The target is an SRPBCC family protein from Mycobacteriaceae.

Target sequence: MILFERSFAYTPTLIWQVMVDPDLWSLQTNGFRPEVGCQYRITHPAIMGTRLLGTGDCTVVAADPGRLLAVEFVGAVREGDPARWTISHGLAATDGGTTVLTTHLDGVDIHDQSERVLLRIVTDSTARSLHLLNERLHTRH

Starting minibinder sequence: MTEEEIIKRLAKLLRELQRLVKDGKPTKKSLKKIEKEFLDLLDENPDIFFNSSNEELKSLIADLNRQHQEIWNKYFG

In silico complex, binder last:
């Protein structure tokens, strides 16, 4: 599914340089590097009554500068199957001198209440990170 | 439901959670009952739970989740 689609008045290369800064992302990301095969852990809020433990293991599966950052996420659960998602951020330059950033999210089970709650957490966190991305781009230029 | 009605329901759940600790040892069953009531409110009102700008509502959600987790960890962790 497409989670976000946003236009920025900056080149894909410049957006990439800011986007791969670990401090950009609202969910805590210790050990992130924009390199395929990099493994790191994130934390997210736990919500009572869900299967979620509040952590997830991430593996970078694509890191193409100025084009694509994709991460496979495995959410820790106390029981049942873990949440297994692919989160990707694609950059595409437009004819008008802007760049469209598209965030895709694949593997969500919308019939699982815990995964619906986690989807809302990730959506809100990503929205905050994209807002911060725009602020940093604006401040640098 | 209105944000005011949800605030009242969440405040009631928080008081019940605190009462369980004060009046006796909480059980997994009593804590799971509070979990179910919370999740039913969330499922019925997702936009209010995740998108409201009401600070009292956001504080109650945060307090309820934090205290529930602390109590669960204390007695069953």
């Amino acid at each position: 599914m497409i989670l976000f689609e946003r236009s920025f008045a900056y080149t894909p290369t410049l957006i990439w340089q800011v986007m791969v800064d670990p401090d950009l992302w609202s969910l805590q990301t210790n050990g992130f590097r924009p390199e395929v095969g990099c493994q790191y852990r994130i934390t997210h809020p736990a919500i009572m009554g869900t299967r979620l433990l509040g952590t997830g293991d991430c593996t970078v599966v694509a890191a193409d500068p100025g084009r694509l950052l994709a991460v496979e996420f495995v959410g820790a659960v106390r029981e049942g199957d873990p949440a297994r998602w692919t989160i990707s951020h694609g950059l595409a330059a437009t004819d008008g001198g802007t760049t469209v950033l598209t965030t895709h999210l694949d593997g969500v089970d919308i019939h699982d209440q815990s995964e619906r709650v986690l989807l809302r957490i990730v959506t809100d966190s990503t929205a905050r990170s994209l807002h911060l991305l725009n602020e940093r781009l604006h401040t640098r230029h | 439901m209105t944000e005011e009605e949800i605030i009242k329901r969440l405040a009631k759940l928080l008081r019940e959670l605190q009462r369980l600790v004060k009046d006796g040892k909480p059980t997994k069953k009593s804590l799971k009952k509070i979990e179910k009531e919370f999740l039913d409110l969330l499922d019925e009102n997702p936009d209010i739970f995740f998108n409201s700008s009401n600070e009292e509502l956001k504080s109650l959600i945060a307090d309820l989740n934090r205290q529930h987790q602390e109590i669960w960890n204390k007695y069953f962790g």

All structures and binding effects described here are computed predictions, not experimental measurements.

P46Y, in helix 2 of the binder, leaves predicted affinity about the same. Neither the proline version nor the tyrosine version can be placed reliably on the target, so there are no contacts to compare. The starting design remains the template, the best design so far and the one on which the next variant is built.

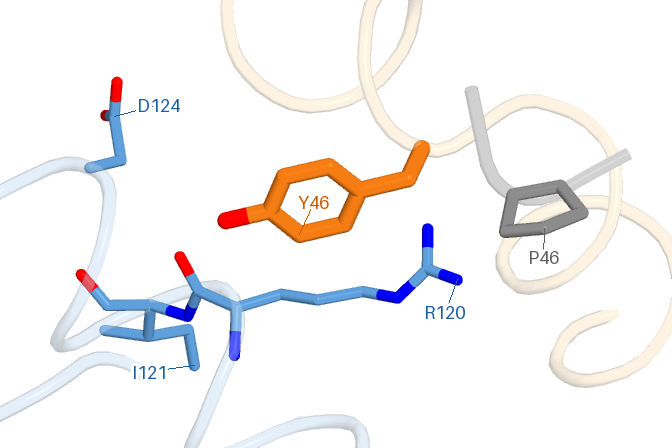
Binder change P46Y, with the old side chain in gray, the new one in orange and target residues R120, I121 and D124 in blue. These views use one predicted model apiece and draw its polar contacts as dashes; only those that persist from model to model count as bonds in the text.

E35D makes the modelled interaction stronger. The binder now takes up a defined position, with D35 of helix 2 resting against target G49. Aspartate keeps the negative charge but is one methylene shorter, which may let the helix approach this glycine-containing loop more closely. E35D enters the template.

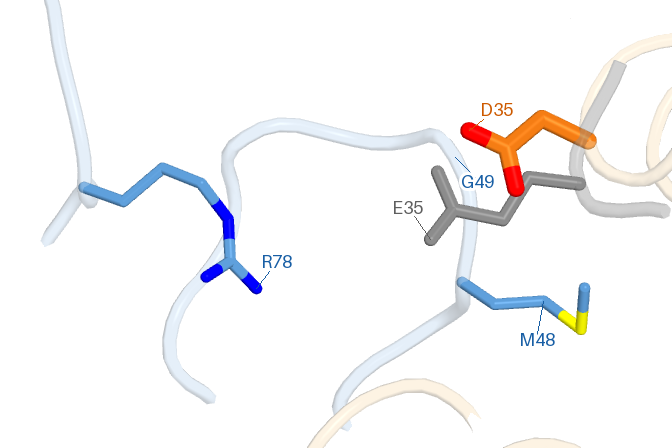
Binder change E35D beside target M48, G49 and R78.

With K32R, predicted affinity is essentially unchanged. Neither lysine nor arginine at this helix 2 position keeps a lasting contact with the target, so exchanging one positive side chain for another appears to have little to act on. The template keeps K32.

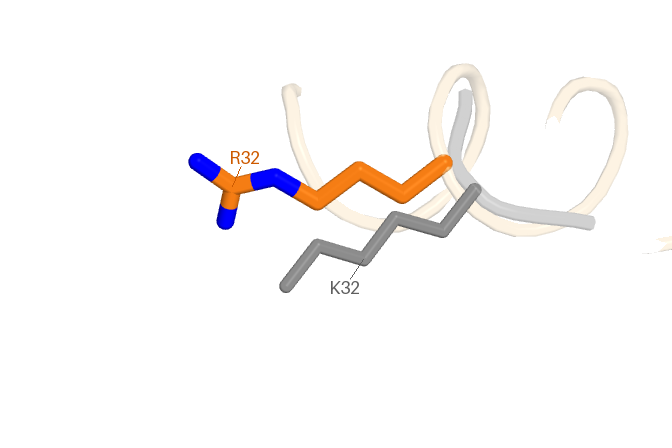
Binder change K32R, with no target residue near enough to draw.

D43E gives a much higher predicted affinity. In helix 2, the aspartate only grazes target Q113, whereas the glutamate lies against Q113, hydrogen bonds to it and forms a salt bridge with target R116. Its neighbors engage too: binder L39 meets target T50, binder D40 hydrogen bonds to target Q113, and binder L42 meets target V117. The extra methylene probably brings the carboxylate within reach of its partners and helps seat the helix. D43E is carried forward.

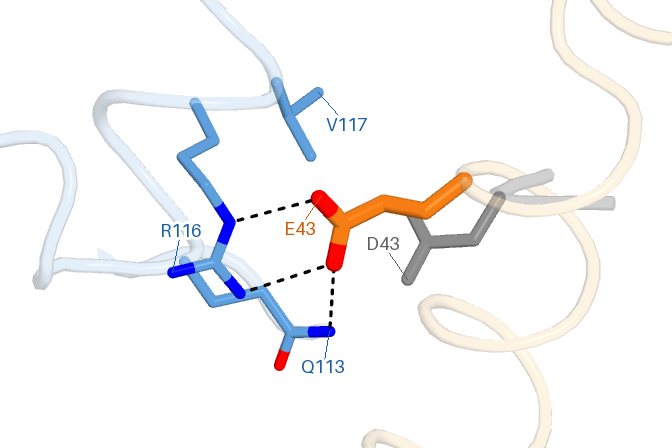
Binder change D43E with target Q113, R116 and V117.

L39Y makes the modelled interaction much weaker. The leucine, in helix 2, fits between G49 and T50 of the target loop and Q113 of the target helix. With tyrosine, no dependable binding arrangement emerges, suggesting that this space cannot take a long, rigid ring with a polar tip. L39 stays.

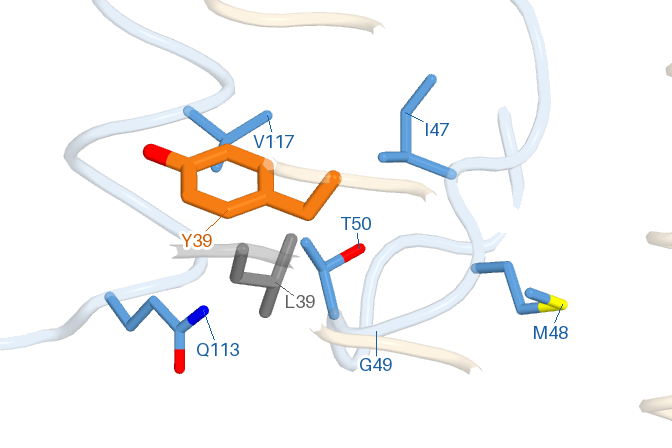
Binder change L39Y among target I47, M48, G49, T50, Q113 and V117.

Predicted affinity is far lower with E43R. The template's glutamate bonds to target Q113 and R116, while the arginine variant has no well-defined place on the target. Reversing the charge would remove the salt bridge and set two positive groups side by side, a likely reason for the loss. The template retains E43.

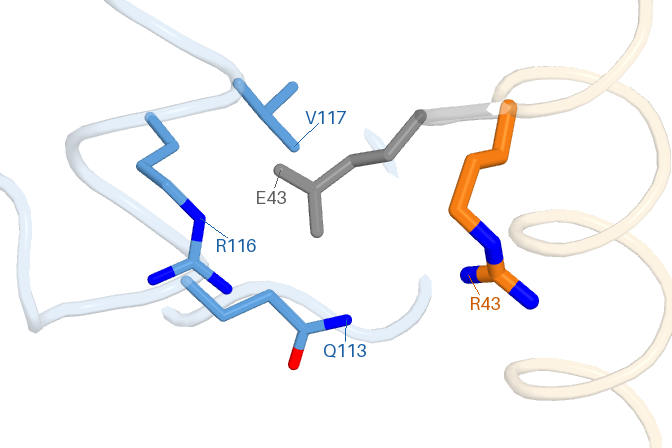
Binder change E43R near target Q113, R116 and V117.

L39I/D40N/L64D/H68K weakens the modelled interaction greatly. In the template, binder L39 sits against target G49, T50 and Q113, binder D40 hydrogen bonds to that same Q113, and L64 and H68 of binder helix 3 touch target M48. The variant cannot be positioned with confidence. Placing charged groups against a nonpolar methionine is a plausible cause, but the changes cannot be judged separately. None is kept.

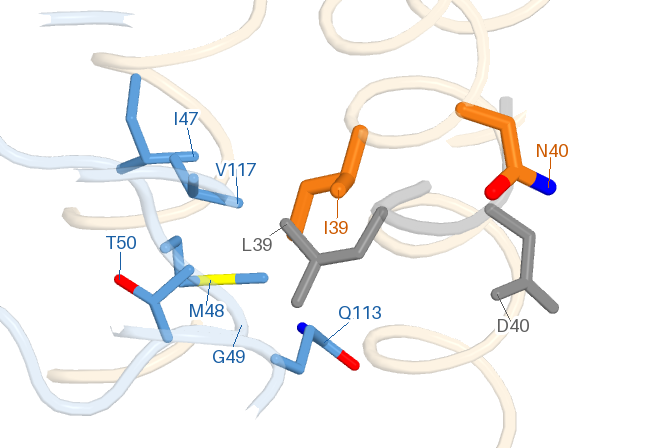
Binder changes L39I and D40N with target I47, M48, G49, T50, Q113 and V117.

F38I lowers predicted affinity. Both side chains reach from helix 2 to target M48, but their surroundings shift: binder F49 and I61 gain contact with the methionine, binder H68 loses it, and binder K28 forms a salt bridge with target E79. These contacts do not clearly explain the decline, although the smaller isoleucine may fill the space less well in this background. F38 stays in the template.

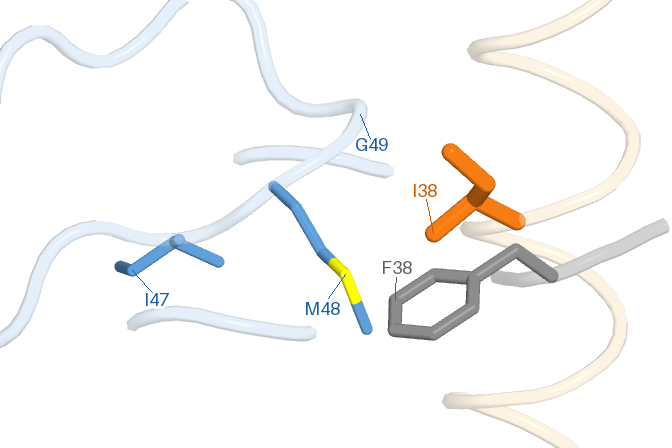
Binder change F38I next to target I47, M48 and G49.

K32R, repeated on the template that now carries E43, leaves the modelled interaction about as strong as before. The lysine only brushes target E79, while the arginine forms a salt bridge with it. Such a pairing may gain little if it displaces good interactions with water. The change is not adopted.

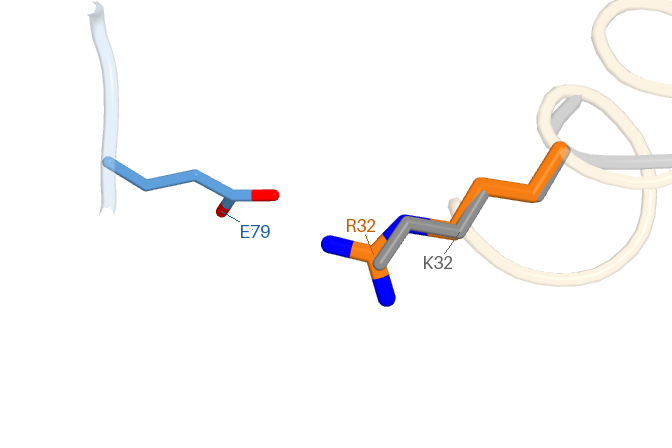
Binder change K32R and target E79.

The modelled interaction gets weaker with D35S. The aspartate lies against target G49, whereas the serine touches target M48 instead, and farther along the helix binder L42 loses contact with target V117. Shortening this side chain is therefore not always helpful. Aspartate's particular size and charge may hold helix 2 in a better position than either glutamate or serine does, and the template keeps it.

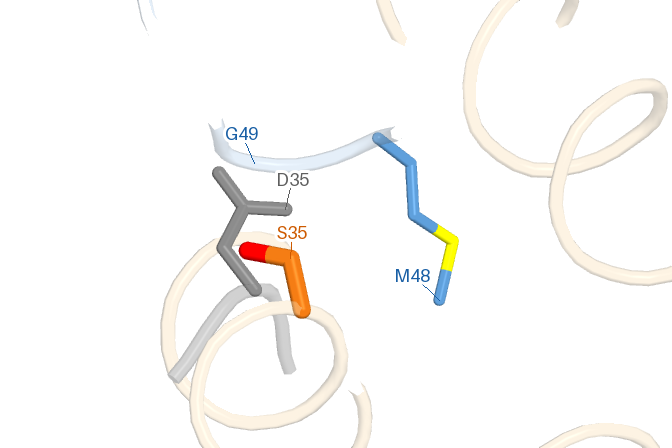
Binder change D35S beside target M48 and G49.

K32R/F38I/P46Y/H68N raises predicted affinity by a large margin. Binder R32 forms a salt bridge with target E79, which the lysine scarcely reaches, and binder I38 touches target G49 as well as M48. Where the proline meets only target R120, Y46 lies against both R120 and I121 and hydrogen bonds to target D124. Binder N68 just skims target M48 and G49, a lighter touch on the methionine than the histidine's. Elsewhere, binder F49 and I61 close in on target M48, binder N65 hydrogen bonds to the backbone of target A46, and binder F50 leaves target R120.

Tried singly, K32R and P46Y are neutral and F38I is unfavorable, though P46Y was tested before the binder had a defined position. The changes may depend on one another or on that background, and none can be given the credit alone. All four enter the template.

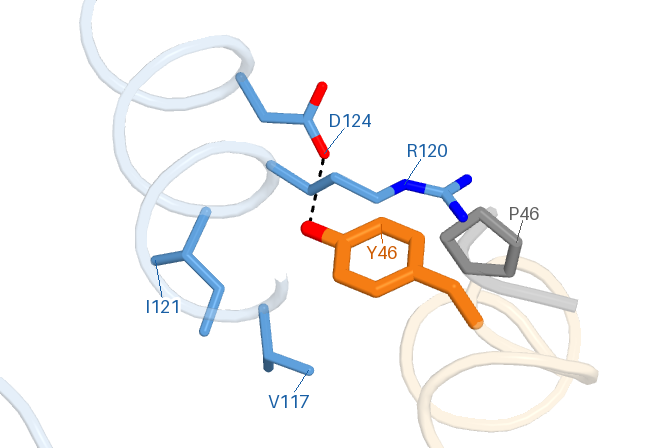
Binder change P46Y with target V117, R120, I121 and D124.

I61T has no appreciable effect on predicted affinity. Isoleucine and threonine both contact target M48 from helix 3. Threonine is also branched near the backbone and retains a methyl group, which seems sufficient here. The template continues with I61.

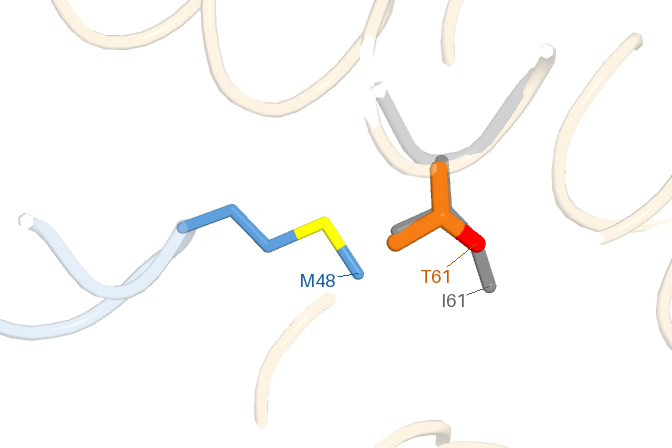
Binder change I61T next to target M48.

With D35N/D40N/L42F/I61V, the modelled interaction is much weaker. Binder N35 still touches target G49 but lacks the salt bridge to target R78 that D35 makes in the current template. Binder N40 keeps the hydrogen bond to target Q113, V61 stays against target M48, and F42 reaches that methionine as well as target V117. Binder L10 and E43 gain contact with target M48 and V117, respectively, binder F50 moves from target I121 to D124, and binder N65 loses its bond to the backbone of target A46. Lost charge and added bulk could both contribute, and the variant is set aside.

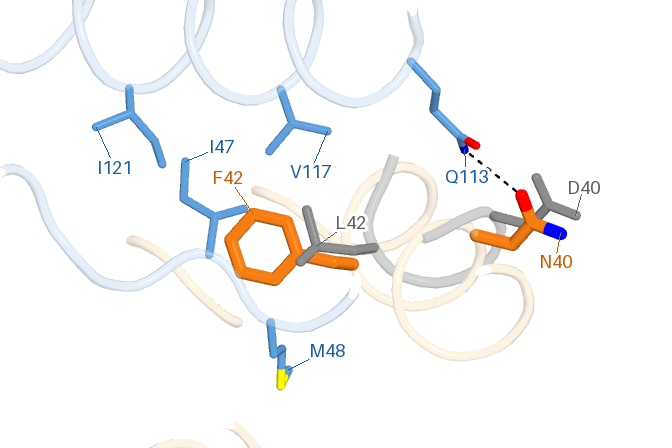
Binder changes L42F and D40N among target I47, M48, Q113, V117 and I121.

D35E/L39I/E43F/L64K sends predicted affinity far lower, and the binder no longer settles into a credible position. Phenylalanine cannot reproduce the bonds from binder E43 to target Q113 and R116, and lysine puts a charge where binder L64 meets target M48. The other changes reshape the side chains resting on target G49. Any of these could be responsible, and the template is unaltered.

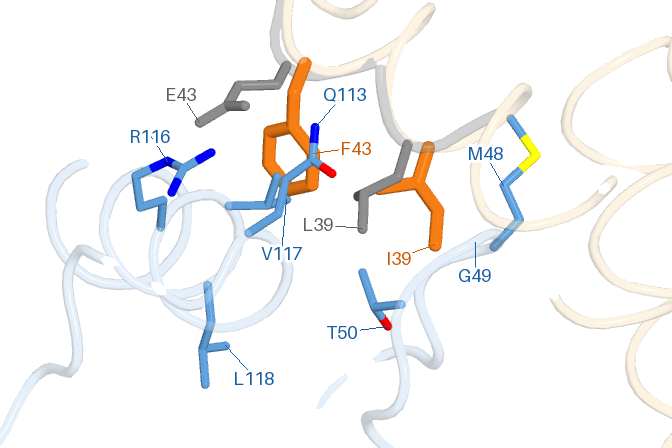
Binder changes L39I and E43F, laid onto the template's pose, with target M48, G49, T50, Q113, R116 and V117.

K28Y/K36T/E43Y/N65W leaves the modelled interaction far weaker. In the template, binder K28 is at the edge of contact with target E79, K36 and E43 hydrogen bond to target Q113, E43 pairs with target R116, and N65 bonds to the backbone of target A46 and M48. The variant yields no trustworthy complex. Losing much of this polar network is a reasonable explanation, though no single change is isolated. None is carried forward.

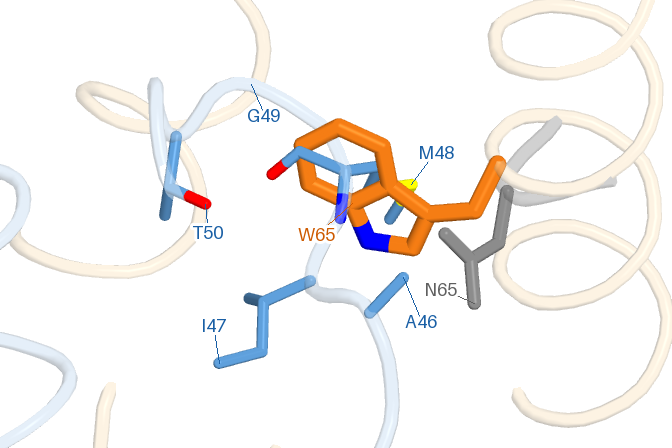
Binder change N65W, laid onto the template's pose, beside target A46, I47, M48, G49 and T50.

Predicted affinity is lower with N65Y. The tyrosine, in helix 3, lies against target A46 and M48 but does not make the asparagine's hydrogen bonds to their backbone. A small amide can both donate to and accept from a loop's peptide groups, and ring contact apparently does not make up for that. N65 is retained.

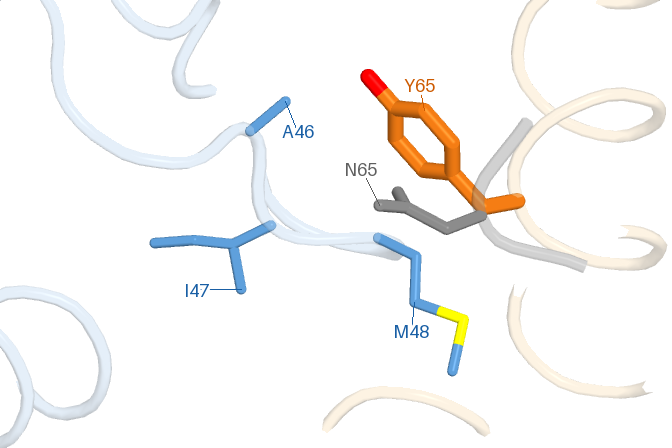
Binder change N65Y with target A46, I47 and M48.

L42Y weakens the modelled interaction sharply. The leucine in helix 2 contacts target V117, and the tyrosine adds target M48. Binder L10, E43 and F50 also gain contact with target M48, Q113 and D124, respectively, so the contacts alone do not account for the loss. The ring may crowd the interface or bury its hydroxyl without a partner, and crowding would also fit the earlier variant containing L42F. The template keeps L42.

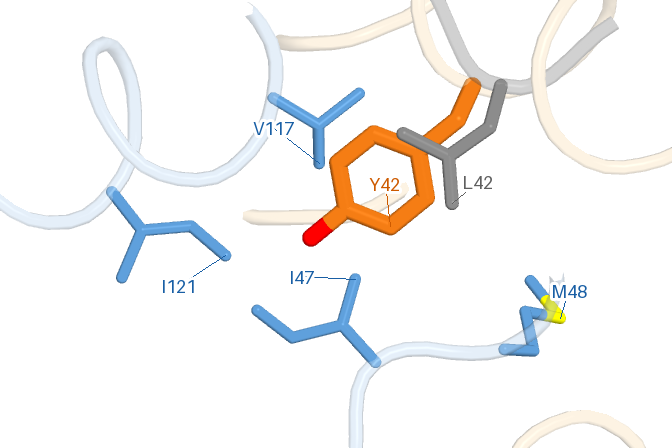
Binder change L42Y among target I47, M48, V117 and I121.

For R32Y/I38L/L39Y/Y46W, predicted affinity is much lower. The binder's placement becomes uncertain after changes to the side chains that meet target E79, the M48 to T50 loop, and Q113, R120, I121 and D124 on the target helix. L39Y has a similar effect by itself on an earlier template and may be enough to explain this result, so little can be concluded about the other changes. The variant is dropped.

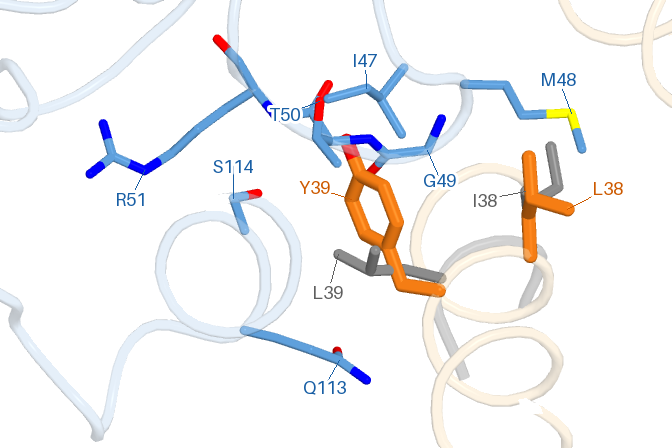
Binder changes L39Y and I38L, laid onto the template's pose, with target I47 through R51, Q113 and S114.

Y46F leaves predicted affinity about level. The phenylalanine preserves contact with target R120 and I121 but cannot hydrogen bond to target D124. Binder D47 comes close to the like-charged D124, and binder W72 gains contact with target E79. The ring therefore seems to matter more than its hydroxyl. Y46 remains in the template.

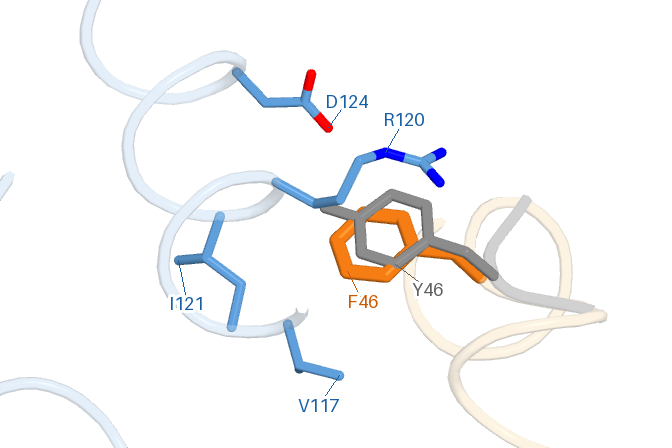
Binder change Y46F near target V117, R120, I121 and D124.

The best design overall is K32R/E35D/F38I/D43E/P46Y/H68N, with a confidently modelled interface and a much higher predicted affinity than the starting design.

Final sequence: MTEEEIIKRLAKLLRELQRLVKDGKPTKKSLRKIDKEILDLLEENYDIFFNSSNEELKSLIADLNRQNQEIWNKYFG

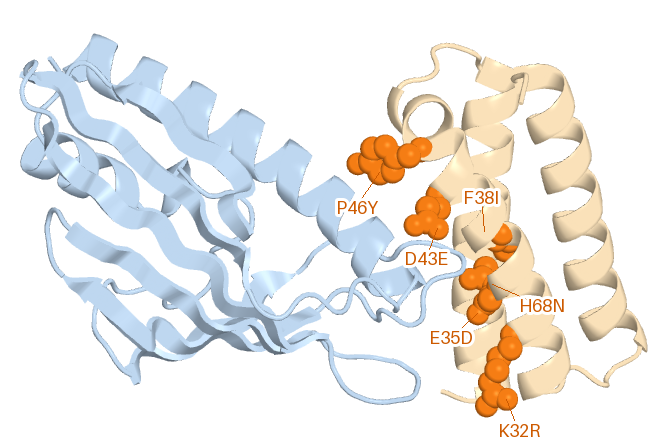
The whole final complex, with the target in pale blue, the binder in pale orange and side chains that differ from the start as orange spheres.

The predictions favor a binder whose helix 2 spans the target's A46 to T50 loop and its Q113 to D124 helix, with acidic side chains of suitable length. Glutamate at binder position 43 has the clearest support, reaching target Q113 and R116, while binder K36 and D40 also hydrogen bond to that glutamine. At position 35, aspartate is preferred to glutamate or serine, and in the final design it rests on target G49 and pairs with R78. Binder D47 and R32 form salt bridges with target R120 and E79, respectively, although the first is untested and the second brings no predicted gain alone.

The nonpolar center favors leucine at binder position 39, against target G49, T50 and Q113, and at position 42, against target V117. Target M48 is surrounded by binder I38, F49, I61 and L64, with threonine tolerated at 61 and I38 supported only in combination with its accompanying changes. Position 46 takes tyrosine or phenylalanine against target R120 and I121, and position 65 favors asparagine for bonding to the target loop's backbone.

The predictions argue against tyrosine at binder positions 39, 42 and 65 and against a positive charge at 43. Charged residues at 64 also look unfavorable, though they appear only alongside other changes. On this target, a side chain that fits the space and matches its partner's chemistry is expected to do more for affinity than one that simply touches more residues.